Client: The site I care about on bacterial ammonia monooxygenase features a tryptophan in a loop near the end of the sequence.

The target is: MSALGSKLRKLEGGRVAFMCPGCQQAHHVTVDGSRGWTFNGDGDRPTFSPSVLVSGTVPITDEEHARLMAGEKIEPVSLICHSFVTDGRIRFLNDCTHDLAGKTMDLPDWPGRAA

My starting minibinder, 64 residues long, is: MTEKEFYKLREEYYKEYEKLAKEYGWKMEPYFEAYEDDGELIALIEIELYEKGKEVLKFEVIIN

Predicted structure:
């Protein structure tokens, strides 16, 4: 994984990642090839087109991971995160299942040494 | 972390989730990436588990 400006990381397979402040997890978009997203090439003020839709589960926490490995059952929580990323800002649509639905803010810097 | 620490951490998470996935018949998709920040490695560890194409569990951590 390679740094791509302050906001992005390059992944294998022609993908880039940004940190989603609504989900508190990385989201990946494919920017390589004719079937991927359009990306403006700017890792400090990224624009992706079209919208980014993530449908899956809320990542389990480190505590939940430990409980799971100790044999406890963990109930997955469904997640919808739907956003537009333009000029380094993320705009969440109202169908998001998290607290930032309908809001717009700056993308956070990719976490490096943050505690 | 050092490179050696990253490979050890990667192996530990892989084995734990591989065992879980086999127990339930789930497909595991692991993603392990590392990058340098100020002379030390930062790891992104993601593990996604799927049942018949549907994500049923996700673990993600970024480790200094």

How do they meet?

Consultant: That tryptophan is target Trp110, which touches Tyr35 and Ile62 of the binder. The binder's third strand runs along the target loop from Gly56 to Ile60, while its helix meets target His65, Leu68 and Met69. Every structure and binding change here is a computational prediction, not an experimental observation.

Client: With the start as the working design, what does p.Lys58Ile/p.Phe59Ser do?

Consultant: In the third strand, Lys58 hydrogen-bonds to target Gln25, touches target Pro59 and pairs backbones with target Ile60. Phe59 rests against target Ile60 and His65. The modelled interaction gets much weaker, with no reliable placement of the binder. Losing the aromatic ring or lysine's hydrogen bond could be responsible, but their effects can't be separated.

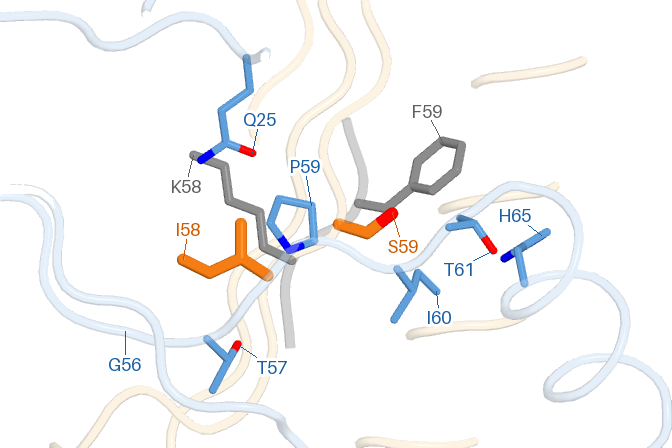
Substitutions p.Lys58Ile/p.Phe59Ser near target Gln25, Pro59, Ile60 and His65, with old side chains gray, new ones orange and target residues blue. Here and below, any dashes link polar atoms that lie close in one sampled model; the text goes by what most predictions agree on, which may be fewer bonds.

Client: What about p.Glu16Lys/p.Ile62Glu?

Consultant: Glu16, in the helix, hydrogen-bonds to target His65 and touches target Met69. Ile62, in the third strand, lies against target Trp110. This variant is expected to be a weaker binder, and its position is uncertain. A carboxylate may be a poor replacement for hydrocarbon beside the tryptophan, though either substitution could contribute.

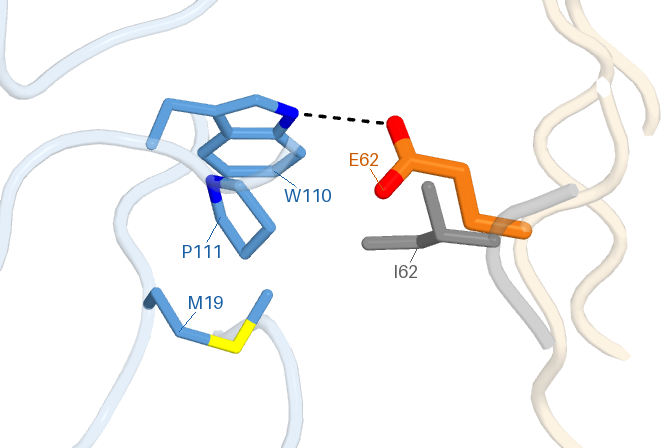
Substitution p.Ile62Glu with target Met19, Trp110 and Pro111.

Client: And p.Glu51Asp/p.Ile62Glu?

Consultant: Glu51, in the second strand, has no consistent target partner, while Ile62 again starts against target Trp110. The pair is predicted to be harmful, leaving no dependable binding geometry. Suspicion falls on the shared p.Ile62Glu, although neither variant isolates it.

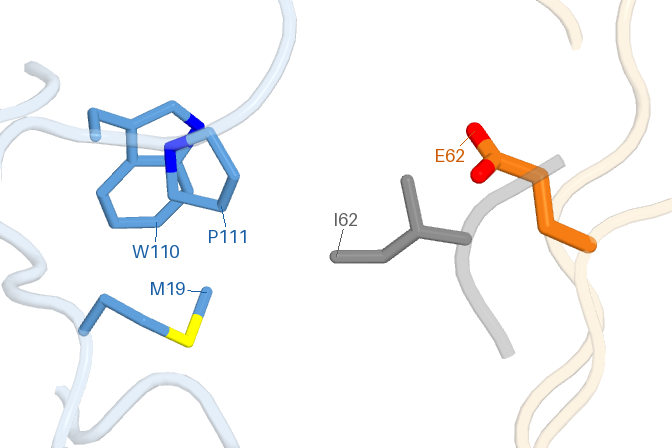
Target Met19, Trp110 and Pro111 around p.Ile62Glu.

Client: How does p.Glu33Tyr fare?

Consultant: Glu33, in the first strand, touches target Met1 and Leu11 and sits near the like charge of target Glu12. The modelled interaction gets stronger, so this becomes the working design. Tyr33 keeps the contact with target Leu11 and hydrogen-bonds to target Arg15. It probably relieves charge repulsion while offering the leucine a broad ring.

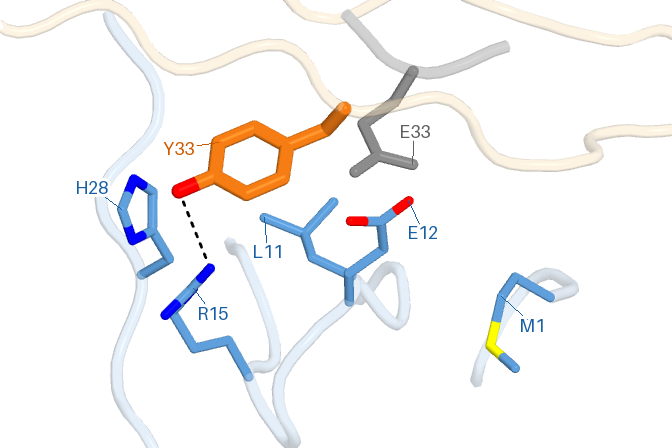
Substitution p.Glu33Tyr among target Leu11, Glu12, Arg15 and His28.

Client: What happens with p.Glu46Val/p.Leu57Pro?

Consultant: Glu46, in the second strand, hydrogen-bonds to target His28, and Leu57, in the third, nestles against target Ile60 and Leu68. The combination is expected to hurt badly, and no credible arrangement emerges. Valine's side chain cannot hydrogen-bond, and proline tends to disrupt strands, so either might explain it.

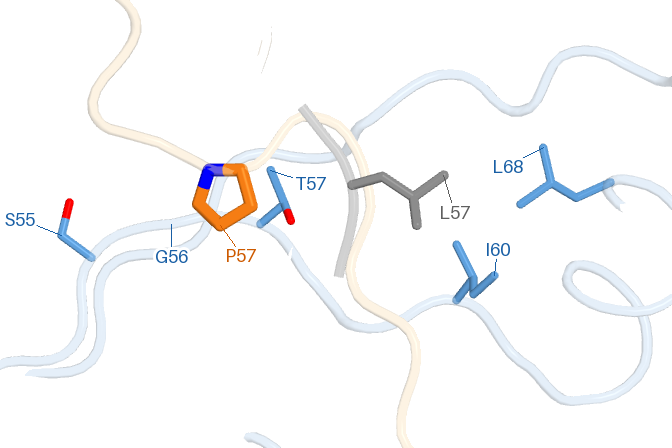
Substitution p.Leu57Pro, laid onto the working design's pose, near target Thr57, Ile60 and Leu68.

Client: And p.Glu55Val?

Consultant: Glu55, in the third strand, touches target Gly56 and Thr57, hydrogen-bonding to both the backbone and side chain of that threonine. A far weaker binder is expected, and it can't be placed with confidence. This loop seems to need a polar partner with some reach, whereas valine is short and nonpolar.

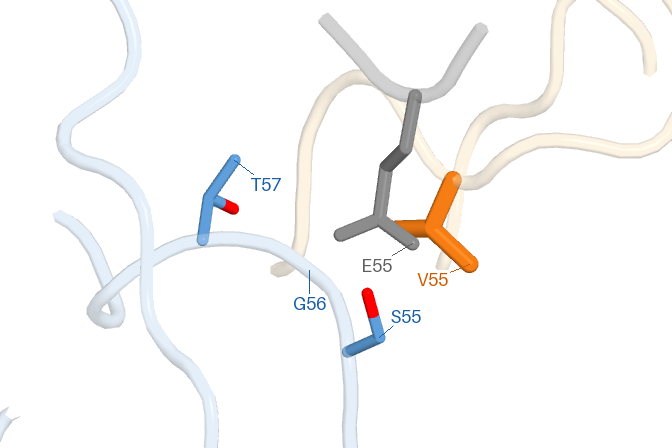
Substitution p.Glu55Val beside target Ser55, Gly56 and Thr57.

Client: What does p.Leu20Asn/p.Tyr35Glu do?

Consultant: Leu20, in the helix, touches target Leu68. Tyr35, in the first strand, lies against target Arg9 and Trp110 and hydrogen-bonds to the latter. Together the substitutions are predicted to be very harmful. Asn20 still reaches target Leu68, but Glu35 only grazes target Met1. Binder Asp37 loses its salt bridge to target Arg9, although binder Glu40 gains one to target Arg113 and binder Ile62 meets target Met19. Losing the tyrosine ring is a plausible cause, but a polar asparagine beside leucine may also cost something.

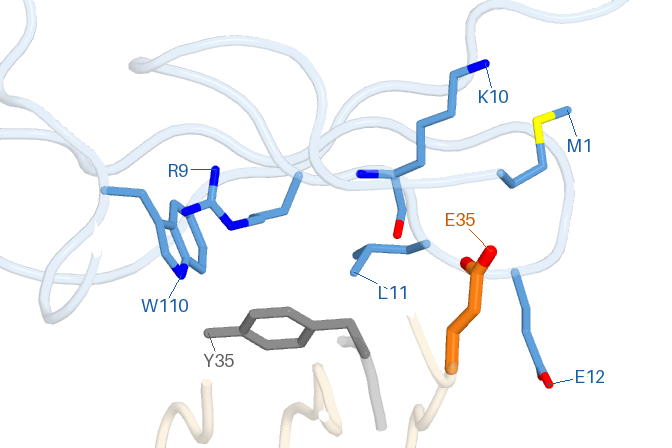
Substitution p.Tyr35Glu with target Met1, Arg9, Leu11 and Trp110.

Client: How about p.Glu60Gln?

Consultant: Glu60, in the third strand, contacts target Gln25 and Ala26 and hydrogen-bonds to the alanine's backbone. The substitution is expected to help and joins the working design. Gln60 keeps the same contacts, while elsewhere binder Glu40 forms a salt bridge with target Arg113. The local contacts don't explain the gain, though a neutral amide may be easier to shield from water than a carboxylate.

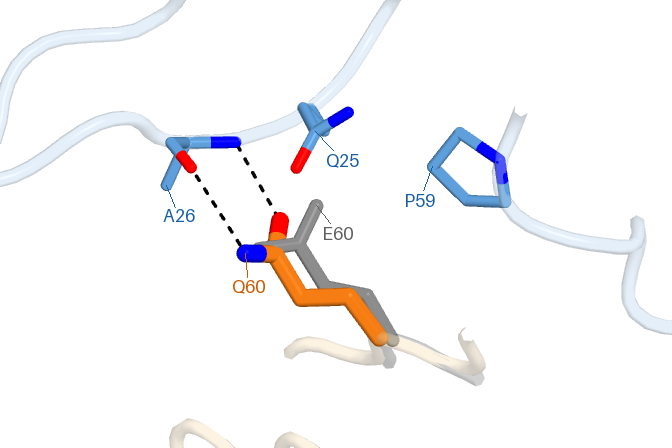
Substitution p.Glu60Gln next to target Gln25, Ala26 and Pro59.

Client: And p.Asp37Tyr?

Consultant: Asp37, in the first strand, makes a salt bridge with target Arg9. Here the modelled interaction gets much weaker. Tyr37 leans on target Arg113 instead, and binder Ile62 picks up target Pro111. Meanwhile binder Tyr35 and Leu44 lose target Leu11, and binder Glu40 no longer rests against target Arg113. The charge pair with Arg9 probably helps hold this part of the sheet in position.

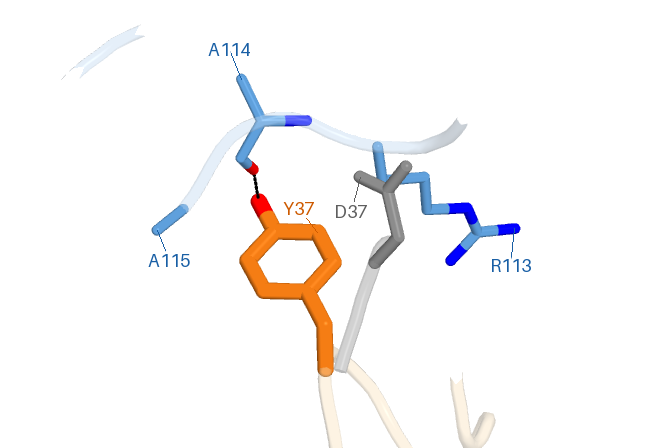
Substitution p.Asp37Tyr near target Arg113, Ala114 and Ala115, with the old binder laid onto the new pose.

Client: What about p.Ile42Ser/p.Leu57Ile?

Consultant: Ile42, in the second strand, has no lasting target contact, while Leu57 sits against target Ile60 and Leu68. This variant is expected to be a stronger binder, and both substitutions carry forward. Ile57 keeps those hydrophobic partners, and Ser42 hydrogen-bonds to target Arg113, which also gains contacts with binder Asp37 and the backbone of binder Leu41. Binder Tyr13 loses target His65, and binder Leu44 loses target Leu11. The polar network around the arginine may be the benefit, or isoleucine's preference for strands, or both.

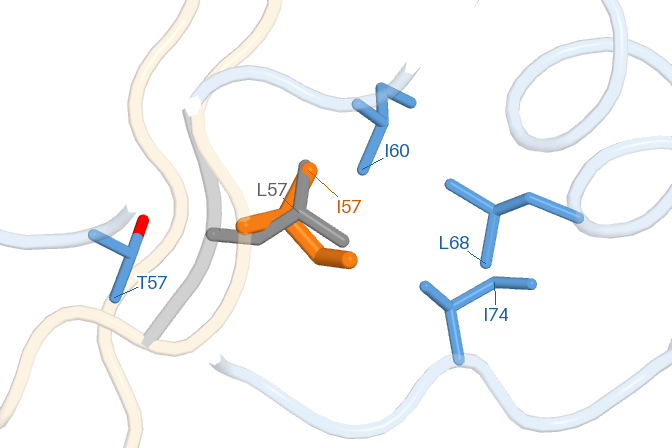
Substitution p.Leu57Ile among target Thr57, Ile60, Leu68 and Ile74.

Client: How does p.Glu16Val/p.Tyr24Phe compare?

Consultant: In the working design's helix, Glu16 only brushes target Met69, and Tyr24 scarcely reaches target Gly71. The pair is predicted to be harmless but no real help, so it isn't kept. Val16 contacts target Met69, Phe24 meets target Lys73, and binder Trp26 reaches target Leu68. These added contacts apparently matter little overall.

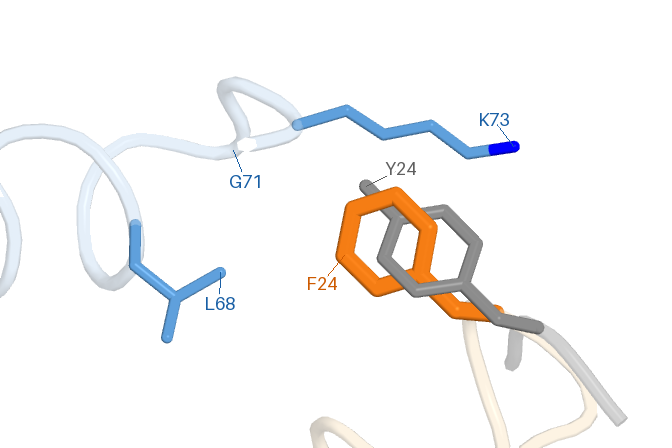
Substitution p.Tyr24Phe with target Leu68, Gly71 and Lys73.

Client: And p.Tyr31Met?

Consultant: Tyr31, in the first strand, has no regular contact with the target. The modelled interaction stays about the same, and the working design stands. Met31 finds no partner either, which likely explains the indifference.

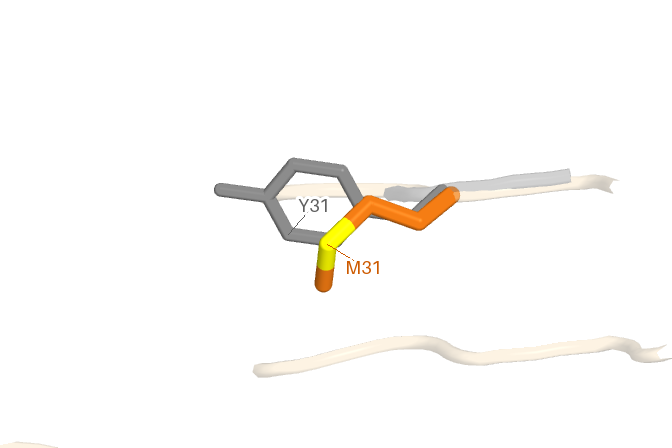
Substitution p.Tyr31Met, with no target residue close enough to draw.

Client: What does p.Glu55Gln do?

Consultant: Glu55 touches target Gly56 and hydrogen-bonds to target Thr57, as before. The substitution is expected neither to help nor to hurt, so Glu55 stays. Gln55 preserves those contacts, hydrogen bonds included. Set beside the valine variant, this suggests that reach and hydrogen bonding matter here more than charge.

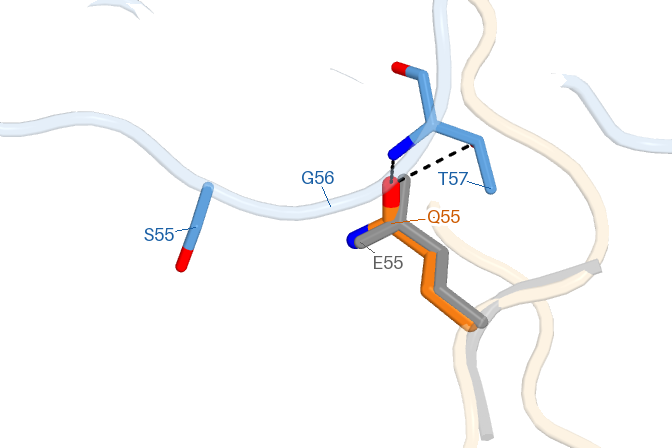
Substitution p.Glu55Gln beside target Ser55, Gly56 and Thr57.

Client: How about p.Tyr24Phe/p.Phe32Ile?

Consultant: Tyr24 skims target Gly71, and Phe32, in the first strand, lightly touches target Glu12. Predicted binding is essentially unchanged, and neither is adopted. Phe24 again meets target Lys73, while Ile32 has no stable partner. Binder Tyr33 gains a hydrogen bond to target Arg15 and loses contact with target His28. Neither original side chain seems central to the interface.

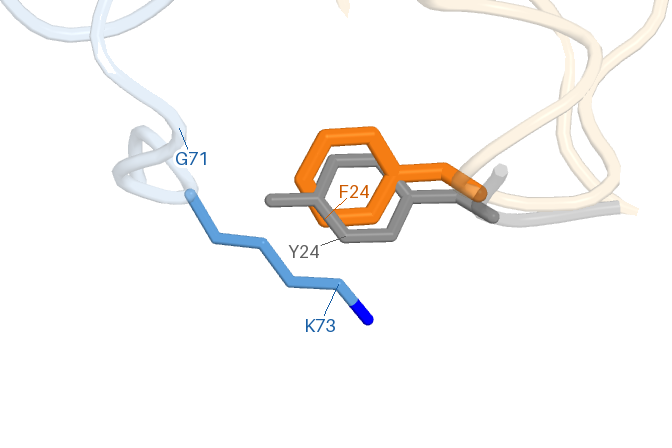
Target Gly71 and Lys73 beside p.Tyr24Phe.

Client: And p.Glu16Lys alone?

Consultant: Glu16 has just its glancing contact with target Met69. The charge reversal is predicted to be harmless, without a gain, so the working design holds. Lys16 lies against that methionine, and binder Lys58 loses a backbone hydrogen bond to target Thr57. This tolerance further implicates p.Ile62Glu in the earlier pairing, although the surrounding design differs.

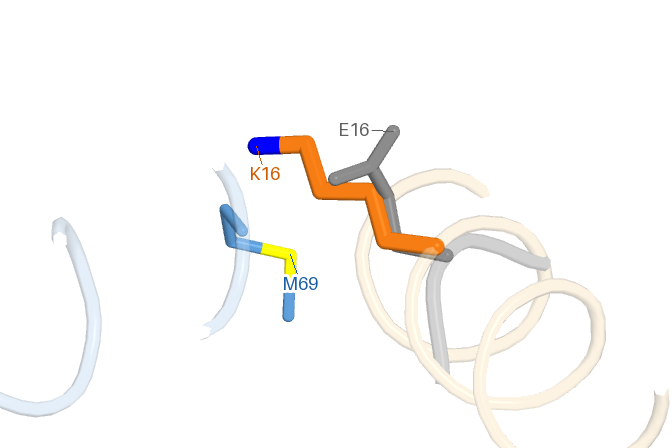
Substitution p.Glu16Lys next to target Met69.

Client: What happens with p.Leu20Val/p.Val61Lys?

Consultant: Leu20 rests on target Leu68, and Val61, in the third strand, has no persistent target contact. The modelled interaction gets stronger, and both enter the working design. Val20 touches target Leu68 and Met69, while Lys61 forms a salt bridge with target Asp62. Binder Tyr17, Trp26 and Ile62 gain target Leu68, Lys73 and Pro111, respectively. The new charge pair and a snugger helix are both plausible reasons, and this variant doesn't distinguish them.

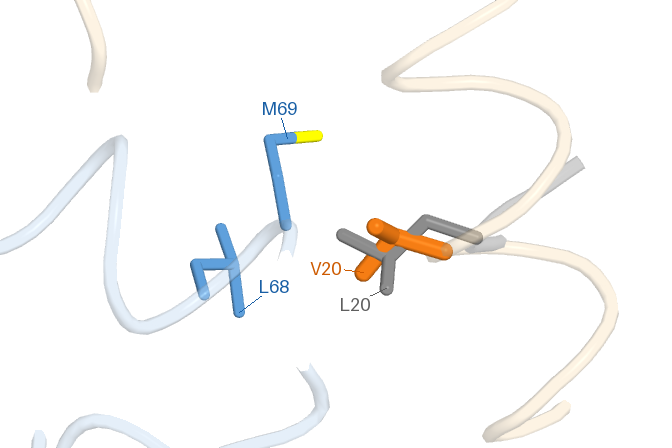
Substitution p.Leu20Val with target Leu68 and Met69.

Client: Which design comes out best overall?

Consultant: The one carrying p.Leu20Val/p.Glu33Tyr/p.Ile42Ser/p.Leu57Ile/p.Glu60Gln/p.Val61Lys. It is expected to be a far stronger binder than the start, and its interface is predicted with confidence.

Its sequence is: MTEKEFYKLREEYYKEYEKVAKEYGWKMEPYFYAYEDDGELSALIEIELYEKGKEVIKFQKIIN

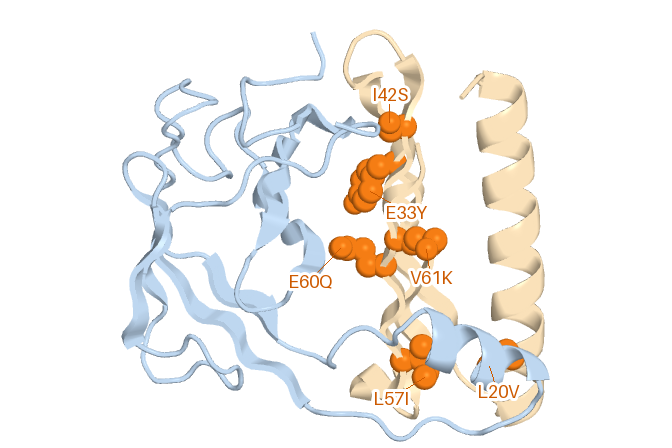
The whole final complex, with the target pale blue, the binder pale orange and side chains that differ from the start as orange spheres.

Client: So what does this target want from a binder?

Consultant: The predictions favor an intact third strand, with binder Lys58 pairing backbones with target Ile60 and hydrophobic residues at binder positions 57 and 59 covering target Ile60, His65 and Leu68. Along that strand they favor a long hydrogen-bonding side chain at 55, glutamine over glutamate at 60, and possibly lysine at 61 facing target Asp62.

Elsewhere on the binder, they favor tyrosine at 33 against target Leu11, Tyr35 and Ile62 around target Trp110, and Asp37 opposite target Arg9. Polar partners for target Arg113 and His28 and a nonpolar residue at binder position 20 also appear suitable, though the evidence, as for positions 35, 57 to 59, 61 and 62, comes from paired substitutions. Binder positions 16, 24, 31 and 32 look tolerant.

The predictions argue against valine at 55, tyrosine at 37 and glutamate at 33, and probably against proline at 57 and acidic side chains beside the target's tryptophan.